# Fitting an antibody to the phenylalanine--tRNA ligase beta subunit

The binder, an antibody Fv, covered a surface of the Burkholderiales phenylalanine--tRNA ligase beta subunit made of a short helix, neighbouring strands and the loops around them. Structures and binding outcomes alike were computed, and none was measured.

Target sequence: MDFFDVKGDVQALCAGAGELDWSPSSHPALHPGRSAEAHLNGHVLGVVGELHPLWVQRYNLQQAPVVFELDAAMLQVQAMPAFQPINRMPMVQRDLAFQVSVAIRYADMEAAMRSALKNEPLCGIIRSAQIFDIFQPQGEAELKSIAFRLRLQDVQTLTDARVDAACNALIDVVTRATGAQLRH

Starting design: VH: EVQLVESGGGLVQPGGSLRLSCAASGFDLDDYITHWVRQAPGKGLEWVAYILTYEGSTSYADSVKGRFTISADTSKNTAYLQMNSLRAEDTAVYYCARDDPPERFTLSAILQIPIAYWGQGTLVTVSS VL: DIQMTQSPSSLSASVGDRVTITCRASQSILSGLAWYQQKPGKAPKLLIYSASSLQSGVPSRFSGSRSGTDFTLTISSLQPEDFATYYCQQNYGGTLTFGQGTKVEIK

Computed backbone of the complex, before any changes:
């Protein structure tokens, strides 16, 4: 995945949320020629860019990863009215990191996750799956890691077994759709 | 031990010039971002400039843009601040400072690298 | 550029007090905010980076938080060595900006 692929993924994330614009970024951690600041409805949404060569060298990375930080609050768009029952049970959080070919876009991963949430009965307790980190593991030239935060909740107390079953079902769908491998 | 030692401060007339030096030891300037930060007597901190010595990229505060130039000589492990067209409001203690990048690479940490190491400061007085 | 409005400009407090200092950015800076402590005649000392991450060696009574463009430094139980001036600083943009400072004095 390169800088332009991540820009495309941000564009897709903002579909229906408003007008997305880009301007040059001067962030010192980012490559001066392959970085940009995103604006949603005229407000700063965040930055996207290739890691500056200084940090690529310092961390002995095989190639420059594309890095970003986005304001999650600005990405939350109220859907058309749909009732959501108030649920008072505790939320459970799980973080999953997938290692995947650089050719696979964030949008492909998101589509696979949406498919699992829609179609897999075991995933019914997964309320959200949100990207929170992208990085390139040291020594990997053709692979990248994408980290997702899952929030799970049911109308009854969640057991570790049900959480694990939901996570494993999601992993199976994502793996079949994208070739991604769970990292651990 | 990480050390930053500023020198070159002193008294100068308005419109004059001065060159500050920041001698670094315990690390290579080429591996970090070097900053100048100033503080007028009795006042708050004001960031002045930074340089990424790896490729020479620079950034300046609006208050000094066009008058000050940050540079570095990596063979001497020393950063410089050339100050031209000095004004009374440039009177300050000038600190040299270095960032503190994380030990391990993570996406969430690399975009928010703080300034963490500071020199003792050198006083610049601009007065007739 | 990005302005950082810090409040209060000064406060008086006793040892053991909970102290709260706020900083507001003129635009979104995401989590790109650091907090510094400075004592007279000394260089600043980093306390908090990335809005809420505690720098190594800084006591756990210091904490930082973010709500939108509003940032807060909290000292849960003020100690004698905490009487100093505190600055916020944004490092999100291509330029860096400090708040004007908050002096914490002994009551």
């Amino acid at each position: 995945m390169d800088f332009f692929d991540v820009k495309g993924d941000v564009q897709a994330l903002c579909a229906g949320a408003g007008e997305l614009d880009w301007s040059p970024s001067s962030h010192p951690a980012l490559h001066p020629g392959r970085s940009a600041e995103a604006h949603l409805n005229g407000h700063v949404l965040g930055v996207v860019g290739e890691l500056h060569p200084l940090w690529v060298q310092r961390y002995n990375l095989q190639q420059a990863p594309v890095v970003f930080e986005l304001d999650a609050a600005m990405l939350q768009v109220q859907a058309m009215p749909a009732f959501q029952p108030i649920n008072r049970m505790p939320m459970v959080q799980r973080d999953l990191a997938f290692q995947v070919s650089v050719a696979i876009r964030y949008a492909d991963m998101e589509a696979a996750m949406r498919s699992a949430l829609k179609n897999e009965p075991l995933c019914g307790i997964i309320r959200s799956a949100q990207i929170f980190d992208i990085f390139q593991p040291q020594g990997e030239a053709e692979l990248k890691s994408i980290a997702f935060r899952l929030r799970l909740q049911d109308v009854q107390t969640l057991t570790d077994a049900r959480v694990d079953a939901a996570c494993n079902a999601l992993i199976d769908v994502v793996t079949r759709a994208t070739g991604a491998q769970l990292r651990h | 031990e990480v050390q930053l030692v500023e020198s070159g401060g002193g008294l100068v007339q308005p419109g004059g010039s001065l060159r500050l030096s920041c001698a670094a030891s315990g690390f290579d300037l080429d591996d970090y971002i070097t900053h100048w930060v100033r503080q007028a007597p009795g006042k708050g901190l004001e960031w002045v400039a930074y340089i990424l010595t790896y490729e020479g990229s620079t950034s300046y505060a609006d208050s000094v843009k066009g008058r000050f130039t940050i540079s570095a000589d990596t063979s001497k492990n020393t950063a410089y601040l050339q100050m031209n067209s000095l004004r009374a409001e440039d009177t300050a203690v000038y600190y040299c400072a270095r960032d503190d990048p994380p030990e391990r690479f993570t996406l969430s940490a690399i975009l928010q690298i703080p300034i963490a190491y500071w020199g003792q400061g050198t006083l610049v007085t601009v007065s007739s | 550029d990005i302005q950082m409005t810090q409040s209060p400009s000064s406060l008086s407090a006793s040892v053991g007090d909970r102290v709260t200092i706020t900083c507001r950015a003129s635009q979104s800076i995401l989590s790109g905010l650091a907090w510094y402590q400075q004592k007279p005649g000394k260089a600043p000392k980093l306390l908090i980076y990335s809005a809420s991450s505690l720098q190594s060696g800084v006591p756990s009574r210091f904490s930082g938080s973010r709500s939108g463009t509003d940032f807060t430094l909290t000292i849960s139980s003020l100690q004698p060595e905490d009487f100093a001036t505190y600055y916020c600083q944004q490092n999100y943009g291509g330029t860096l900006t400090f708040g004007q400072g908050t002096k914490v004095e002994i009551k």

Numbering is sequential along each chain, rather than following an antibody scheme. Binder residues are marked heavy-chain or light-chain, and unmarked residues belong to the target. Each step was compared with the template, the best design up to then.

## Step 1

For heavy-chain D31E/light-chain S28N, predicted binding improved. In CDR-L1, light-chain Ser28 had only rested against Val44. The longer asparagine kept that contact and hydrogen-bonded to the Val44 backbone and Asp71, a plausible source of the gain. Heavy-chain position 31 stayed at the fringe. Both replacements entered the template.

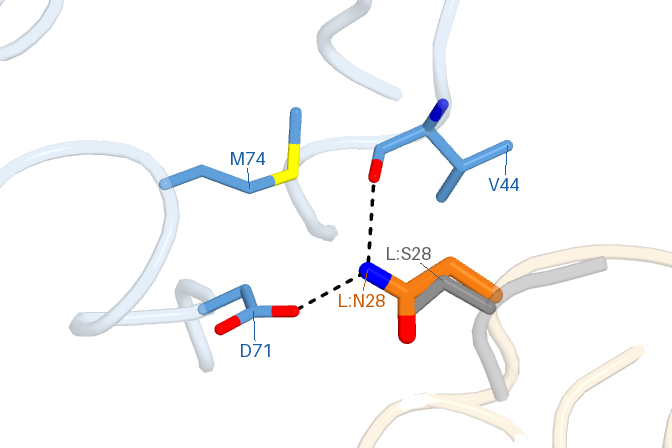
Light-chain S28N near Val44, Asp71 and Met74, with the old side chain gray, the new one orange and target residues blue. Here and below, any dashes link polar atoms that lie close in one sampled model; a bond that most other predictions lack is treated as absent in the text.

## Step 2

Carrying heavy-chain Y32V/light-chain L30I, the modelled complex appeared less stable than the template. In CDR-H1, heavy-chain Tyr32 had packed against and hydrogen-bonded to Arg58, and the short, nonpolar valine did neither. Light-chain Ile30 kept leucine's partners, Gly46, Glu69 and Asp71, although light-chain Ser31 lost a backbone hydrogen bond to Glu69.

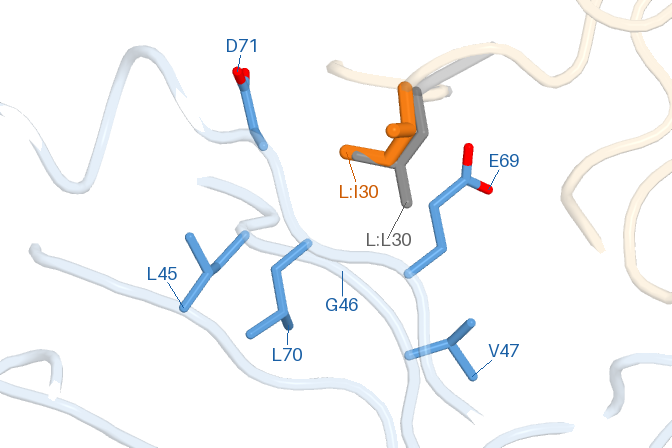
Light-chain L30I beside Gly46, Glu69 and Asp71.

## Step 3

With heavy-chain E55F/light-chain N28S in place, the binder was predicted to underperform the template. In CDR-H2, phenylalanine lay against His52, Pro53 and Leu54 but could not make glutamate's hydrogen bond to His52. Its neighbour, heavy-chain Tyr54, lost contacts along the helix, and light-chain Ser28 gave up asparagine's hydrogen bonds.

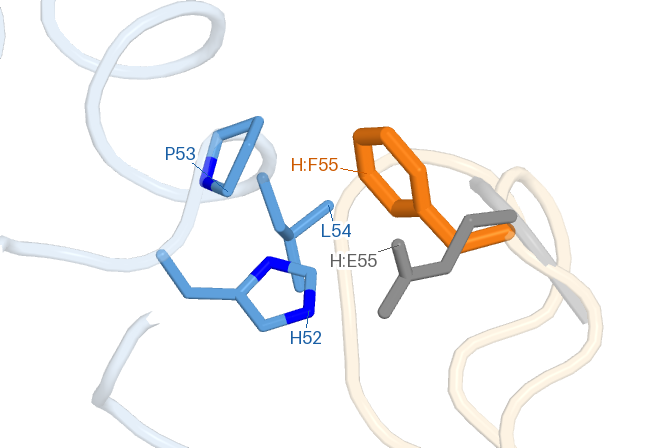
Heavy-chain E55F beside His52, Pro53 and Leu54.

## Step 4

Heavy-chain P101R/R104Y, in CDR-H3, worsened predicted binding. Arginine packed against Trp55 and Arg58 as proline had, and position 104 still only grazed Tyr59. Heavy-chain Phe105 lost Leu61, but the contacts explained little. A positive charge beside Arg58, or losing proline's rigidity, may have hurt.

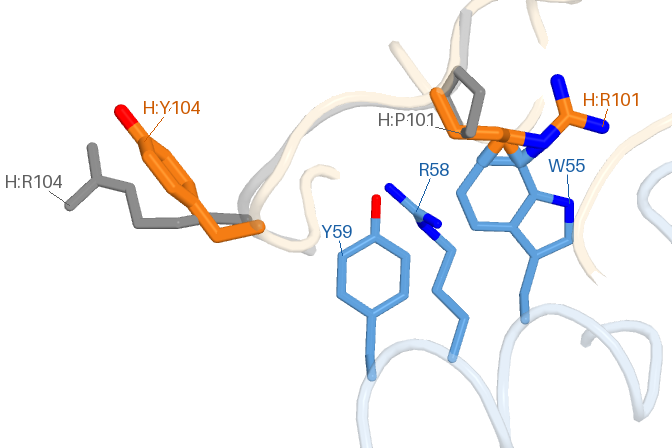
Heavy-chain P101R/R104Y near Trp55, Arg58 and Tyr59.

## Step 5

Carrying heavy-chain F105L/I110L, the modelled complex appeared about as stable as the template. In CDR-H3, position 105 let go of Leu51 and Pro65 but kept Tyr59 and Leu61, while position 110 lost Trp55 but kept Leu51 and Tyr59. The leucines perhaps still covered enough of this hydrophobic patch. The template stayed unchanged.

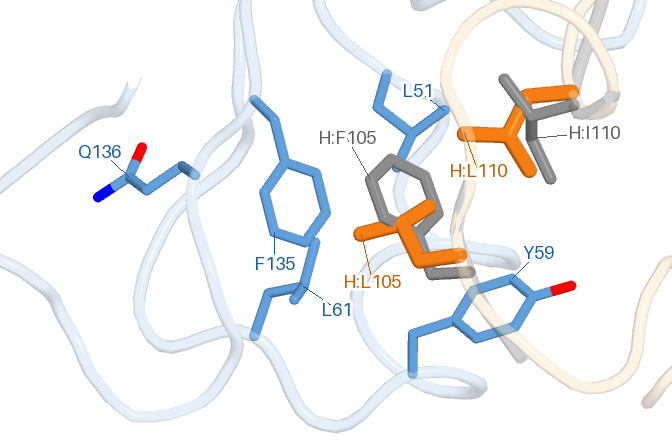
Heavy-chain F105L/I110L near Leu51, Tyr59 and Leu61, with the old binder laid onto the new pose.

## Step 6

With heavy-chain Y50N/P101E in place, the binder was predicted to fall short of the template. Heavy-chain Tyr50 had rested on Pro28, and heavy-chain Pro101 on Trp55 and Arg58. Neither polar replacement held a steady contact, even with Arg58 available to pair with glutamate. Heavy-chain Pro102 took up packing on Trp55 and Arg58, apparently without making up the loss.

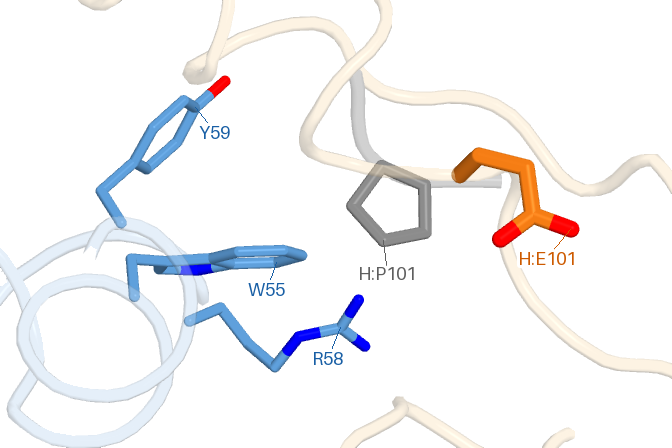
Heavy-chain P101E near Trp55, Arg58 and Tyr59.

## Step 7

Heavy-chain T106S/L107Y improved predicted binding. In CDR-H3, heavy-chain Leu107 had packed only on Val67, whereas tyrosine's broad ring also reached Pro65. That wider coverage was the likelier cause, since position 106 had no stable contact before or after. Both replacements were carried forward.

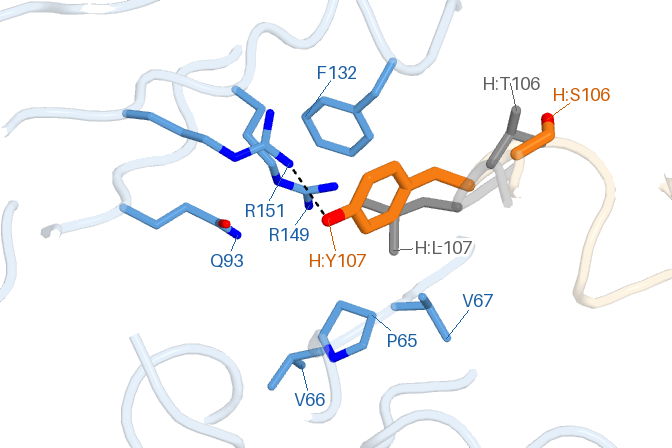
Heavy-chain T106S/L107Y near Pro65, Val66 and Val67, with the old binder laid onto the new pose.

## Step 8

Carrying heavy-chain F105I/light-chain L30Y, the modelled complex appeared far less stable than the template. Heavy-chain Ile105 kept only Tyr59, losing Leu51, Leu61 and Pro65. Light-chain Tyr30 left Gly46 and hydrogen-bonded to the backbone of Leu70 and Asp71. Heavy-chain hydrogen bonds to Arg58 and Glu69 also vanished, suggesting that the fit had shifted broadly.

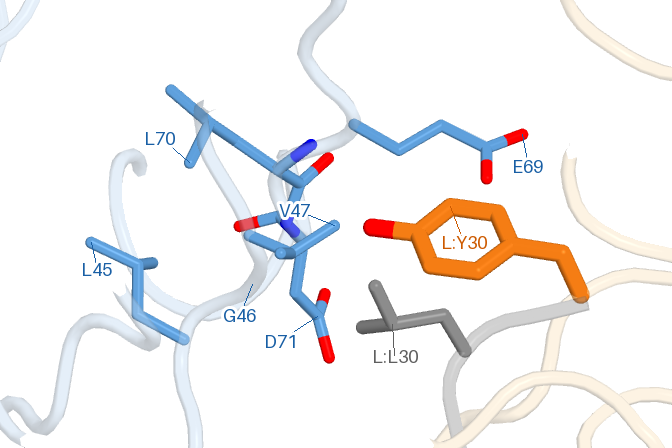
Light-chain L30Y near Gly46, Glu69, Leu70 and Asp71.

## Step 9

With heavy-chain E103S/light-chain L30D in place, the binder was predicted to fare far worse than the template. No reliable pose emerged, so new contacts could not be read. Heavy-chain Glu103 had only skimmed Tyr59, but light-chain Leu30 had sat against Glu69 and Asp71. Repulsion between those acids and the new aspartate was a reasonable suspect.

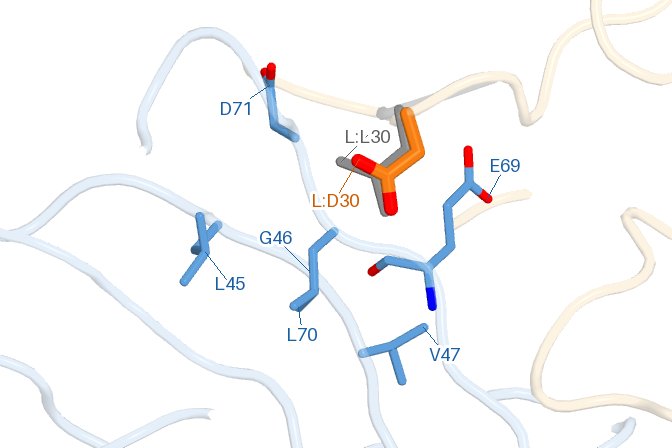
Light-chain L30D near Glu69 and Asp71, with the variant laid onto the earlier design's pose.

## Step 10

For heavy-chain E31D/R104Q, predicted binding held about level. The restored aspartate packed on Arg58, while heavy-chain Tyr32 and Pro101 stopped doing so, and position 104 remained peripheral. This hinted that light-chain Asn28 had mattered more in step 1. Neither replacement was kept.

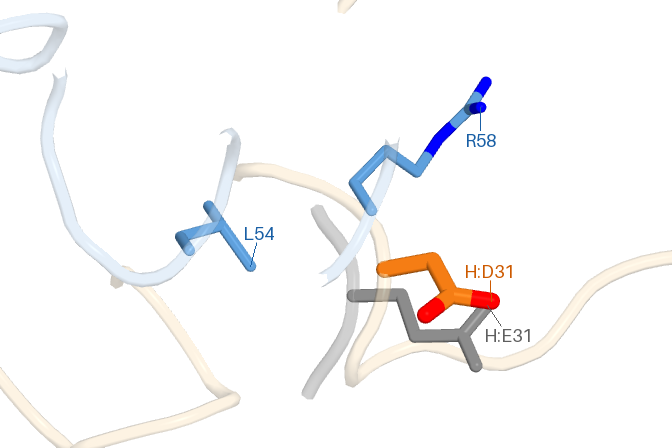
Heavy-chain E31D near Leu54 and Arg58.

## Step 11

Carrying heavy-chain L111K/light-chain Y92R, the modelled complex appeared less stable than the template. Heavy-chain Leu111 had nestled among the target's His27, Leu30, Val67 and Phe68, with a backbone hydrogen bond to His27. Lysine touched only Glu69. In CDR-L3, arginine lost tyrosine's hold on Glu37 and Val44. Nearby acids apparently did not repay the lost packing.

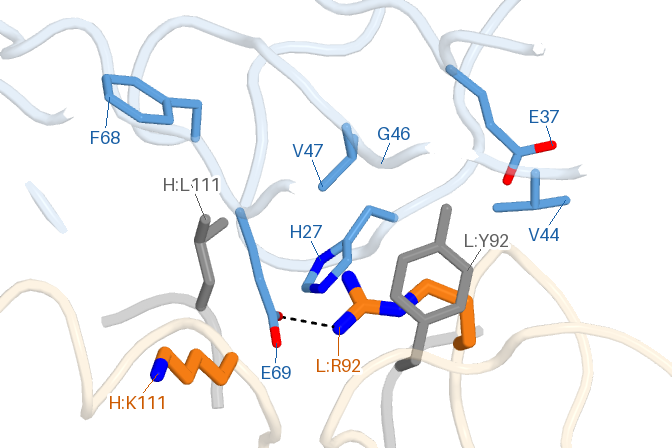
Heavy-chain L111K/light-chain Y92R near His27, Glu37, Val44, Phe68 and Glu69.

## Step 12

With light-chain G93L/G94K in place, the binder was predicted to trail the template. Position 93 still only brushed Pro28, and lysine gained packing on Ser26, so the contacts did not explain the decline. CDR-L3 may have needed backbone angles that glycine adopts more easily.

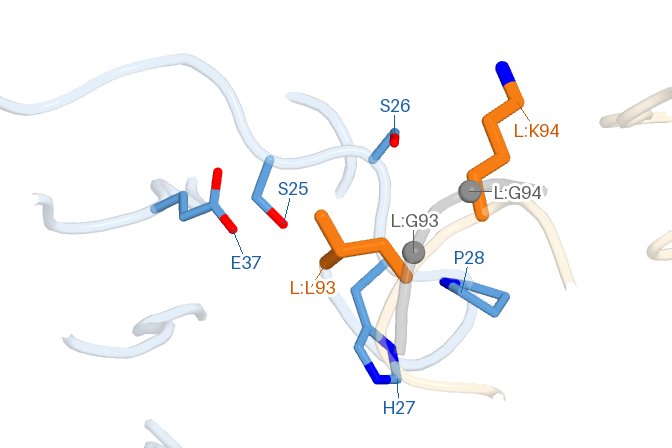
Light-chain G93L/G94K near Ser26, His27 and Pro28.

## Step 13

Heavy-chain D99I/light-chain Y92F improved predicted binding. In CDR-H3, heavy-chain Asp99 had hardly met Trp55. Isoleucine packed against it, a better chemical match for an indole ring, although heavy-chain Ile33 lost that contact. Light-chain Phe92 gave up the hydrogen bond to Glu37 but packed on Glu37, Val44 and now Val47. Either replacement could have helped, and both joined the template.

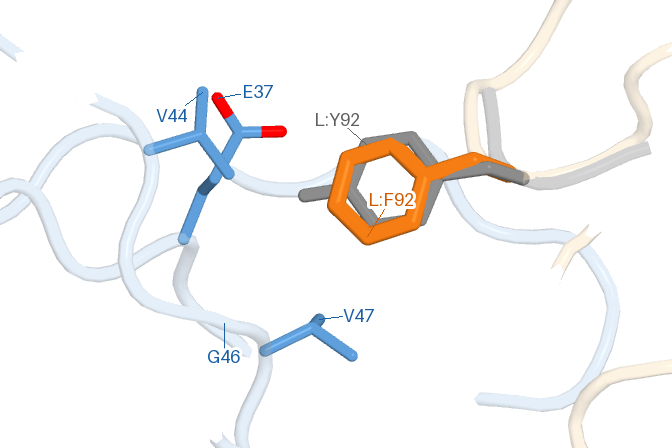
Light-chain Y92F beside Glu37, Val44 and Val47.

## Step 14

Carrying heavy-chain Y54R/Y107L, the modelled complex appeared less stable than the template. Arginine preserved the hydrogen bond to Gln57 but lost the ring's packing on Pro53 and Leu54. Leucine retreated from Pro65 to Val67 alone. The result fitted step 7, though the two losses could not be separated.

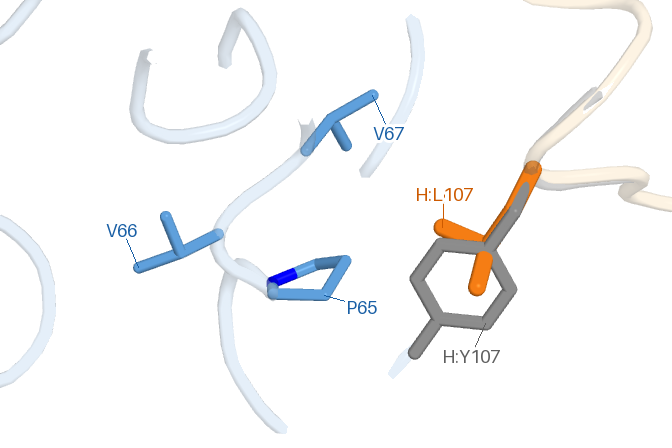
Heavy-chain Y107L beside Pro65, Val66 and Val67.

## The resulting design

The best design came from step 13 and carried heavy-chain D31E/D99I/T106S/L107Y and light-chain S28N/Y92F. It was predicted to bind far better than the start, with a confidently modelled interface.

Final design: VH: EVQLVESGGGLVQPGGSLRLSCAASGFDLDEYITHWVRQAPGKGLEWVAYILTYEGSTSYADSVKGRFTISADTSKNTAYLQMNSLRAEDTAVYYCARIDPPERFSYSAILQIPIAYWGQGTLVTVSS VL: DIQMTQSPSSLSASVGDRVTITCRASQNILSGLAWYQQKPGKAPKLLIYSASSLQSGVPSRFSGSRSGTDFTLTISSLQPEDFATYYCQQNFGGTLTFGQGTKVEIK

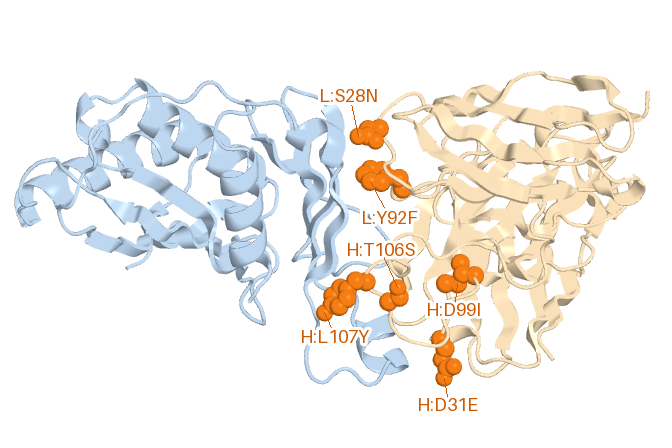
The whole final complex, with the target pale blue, the binder pale orange and side chains that differ from the start as orange spheres.

## What this target wants

Because replacements came in pairs, single-position preferences remain inferences. The predictions favored a hydrophobic CDR-H3: heavy-chain Ile99 and Pro101 against Trp55, Phe105 and Ile110 around Leu51 and Tyr59, Tyr107 over Pro65 and Val67, and Leu111 by Phe68. Leucines were tolerated at heavy-chain 105 and 110.

Around that core, they favored rings at heavy-chain 32, 50 and 54 and light-chain 92, with leucine at light-chain 30. Hydrogen-bonding side chains suited heavy-chain 55, facing His52, and light-chain 28, facing Val44 and Asp71.

They disfavored designs that traded packing residues for charged ones, filled in the CDR-L3 glycines, or put an acid or bulky ring at light-chain 30, beside the target's Glu69 and Asp71.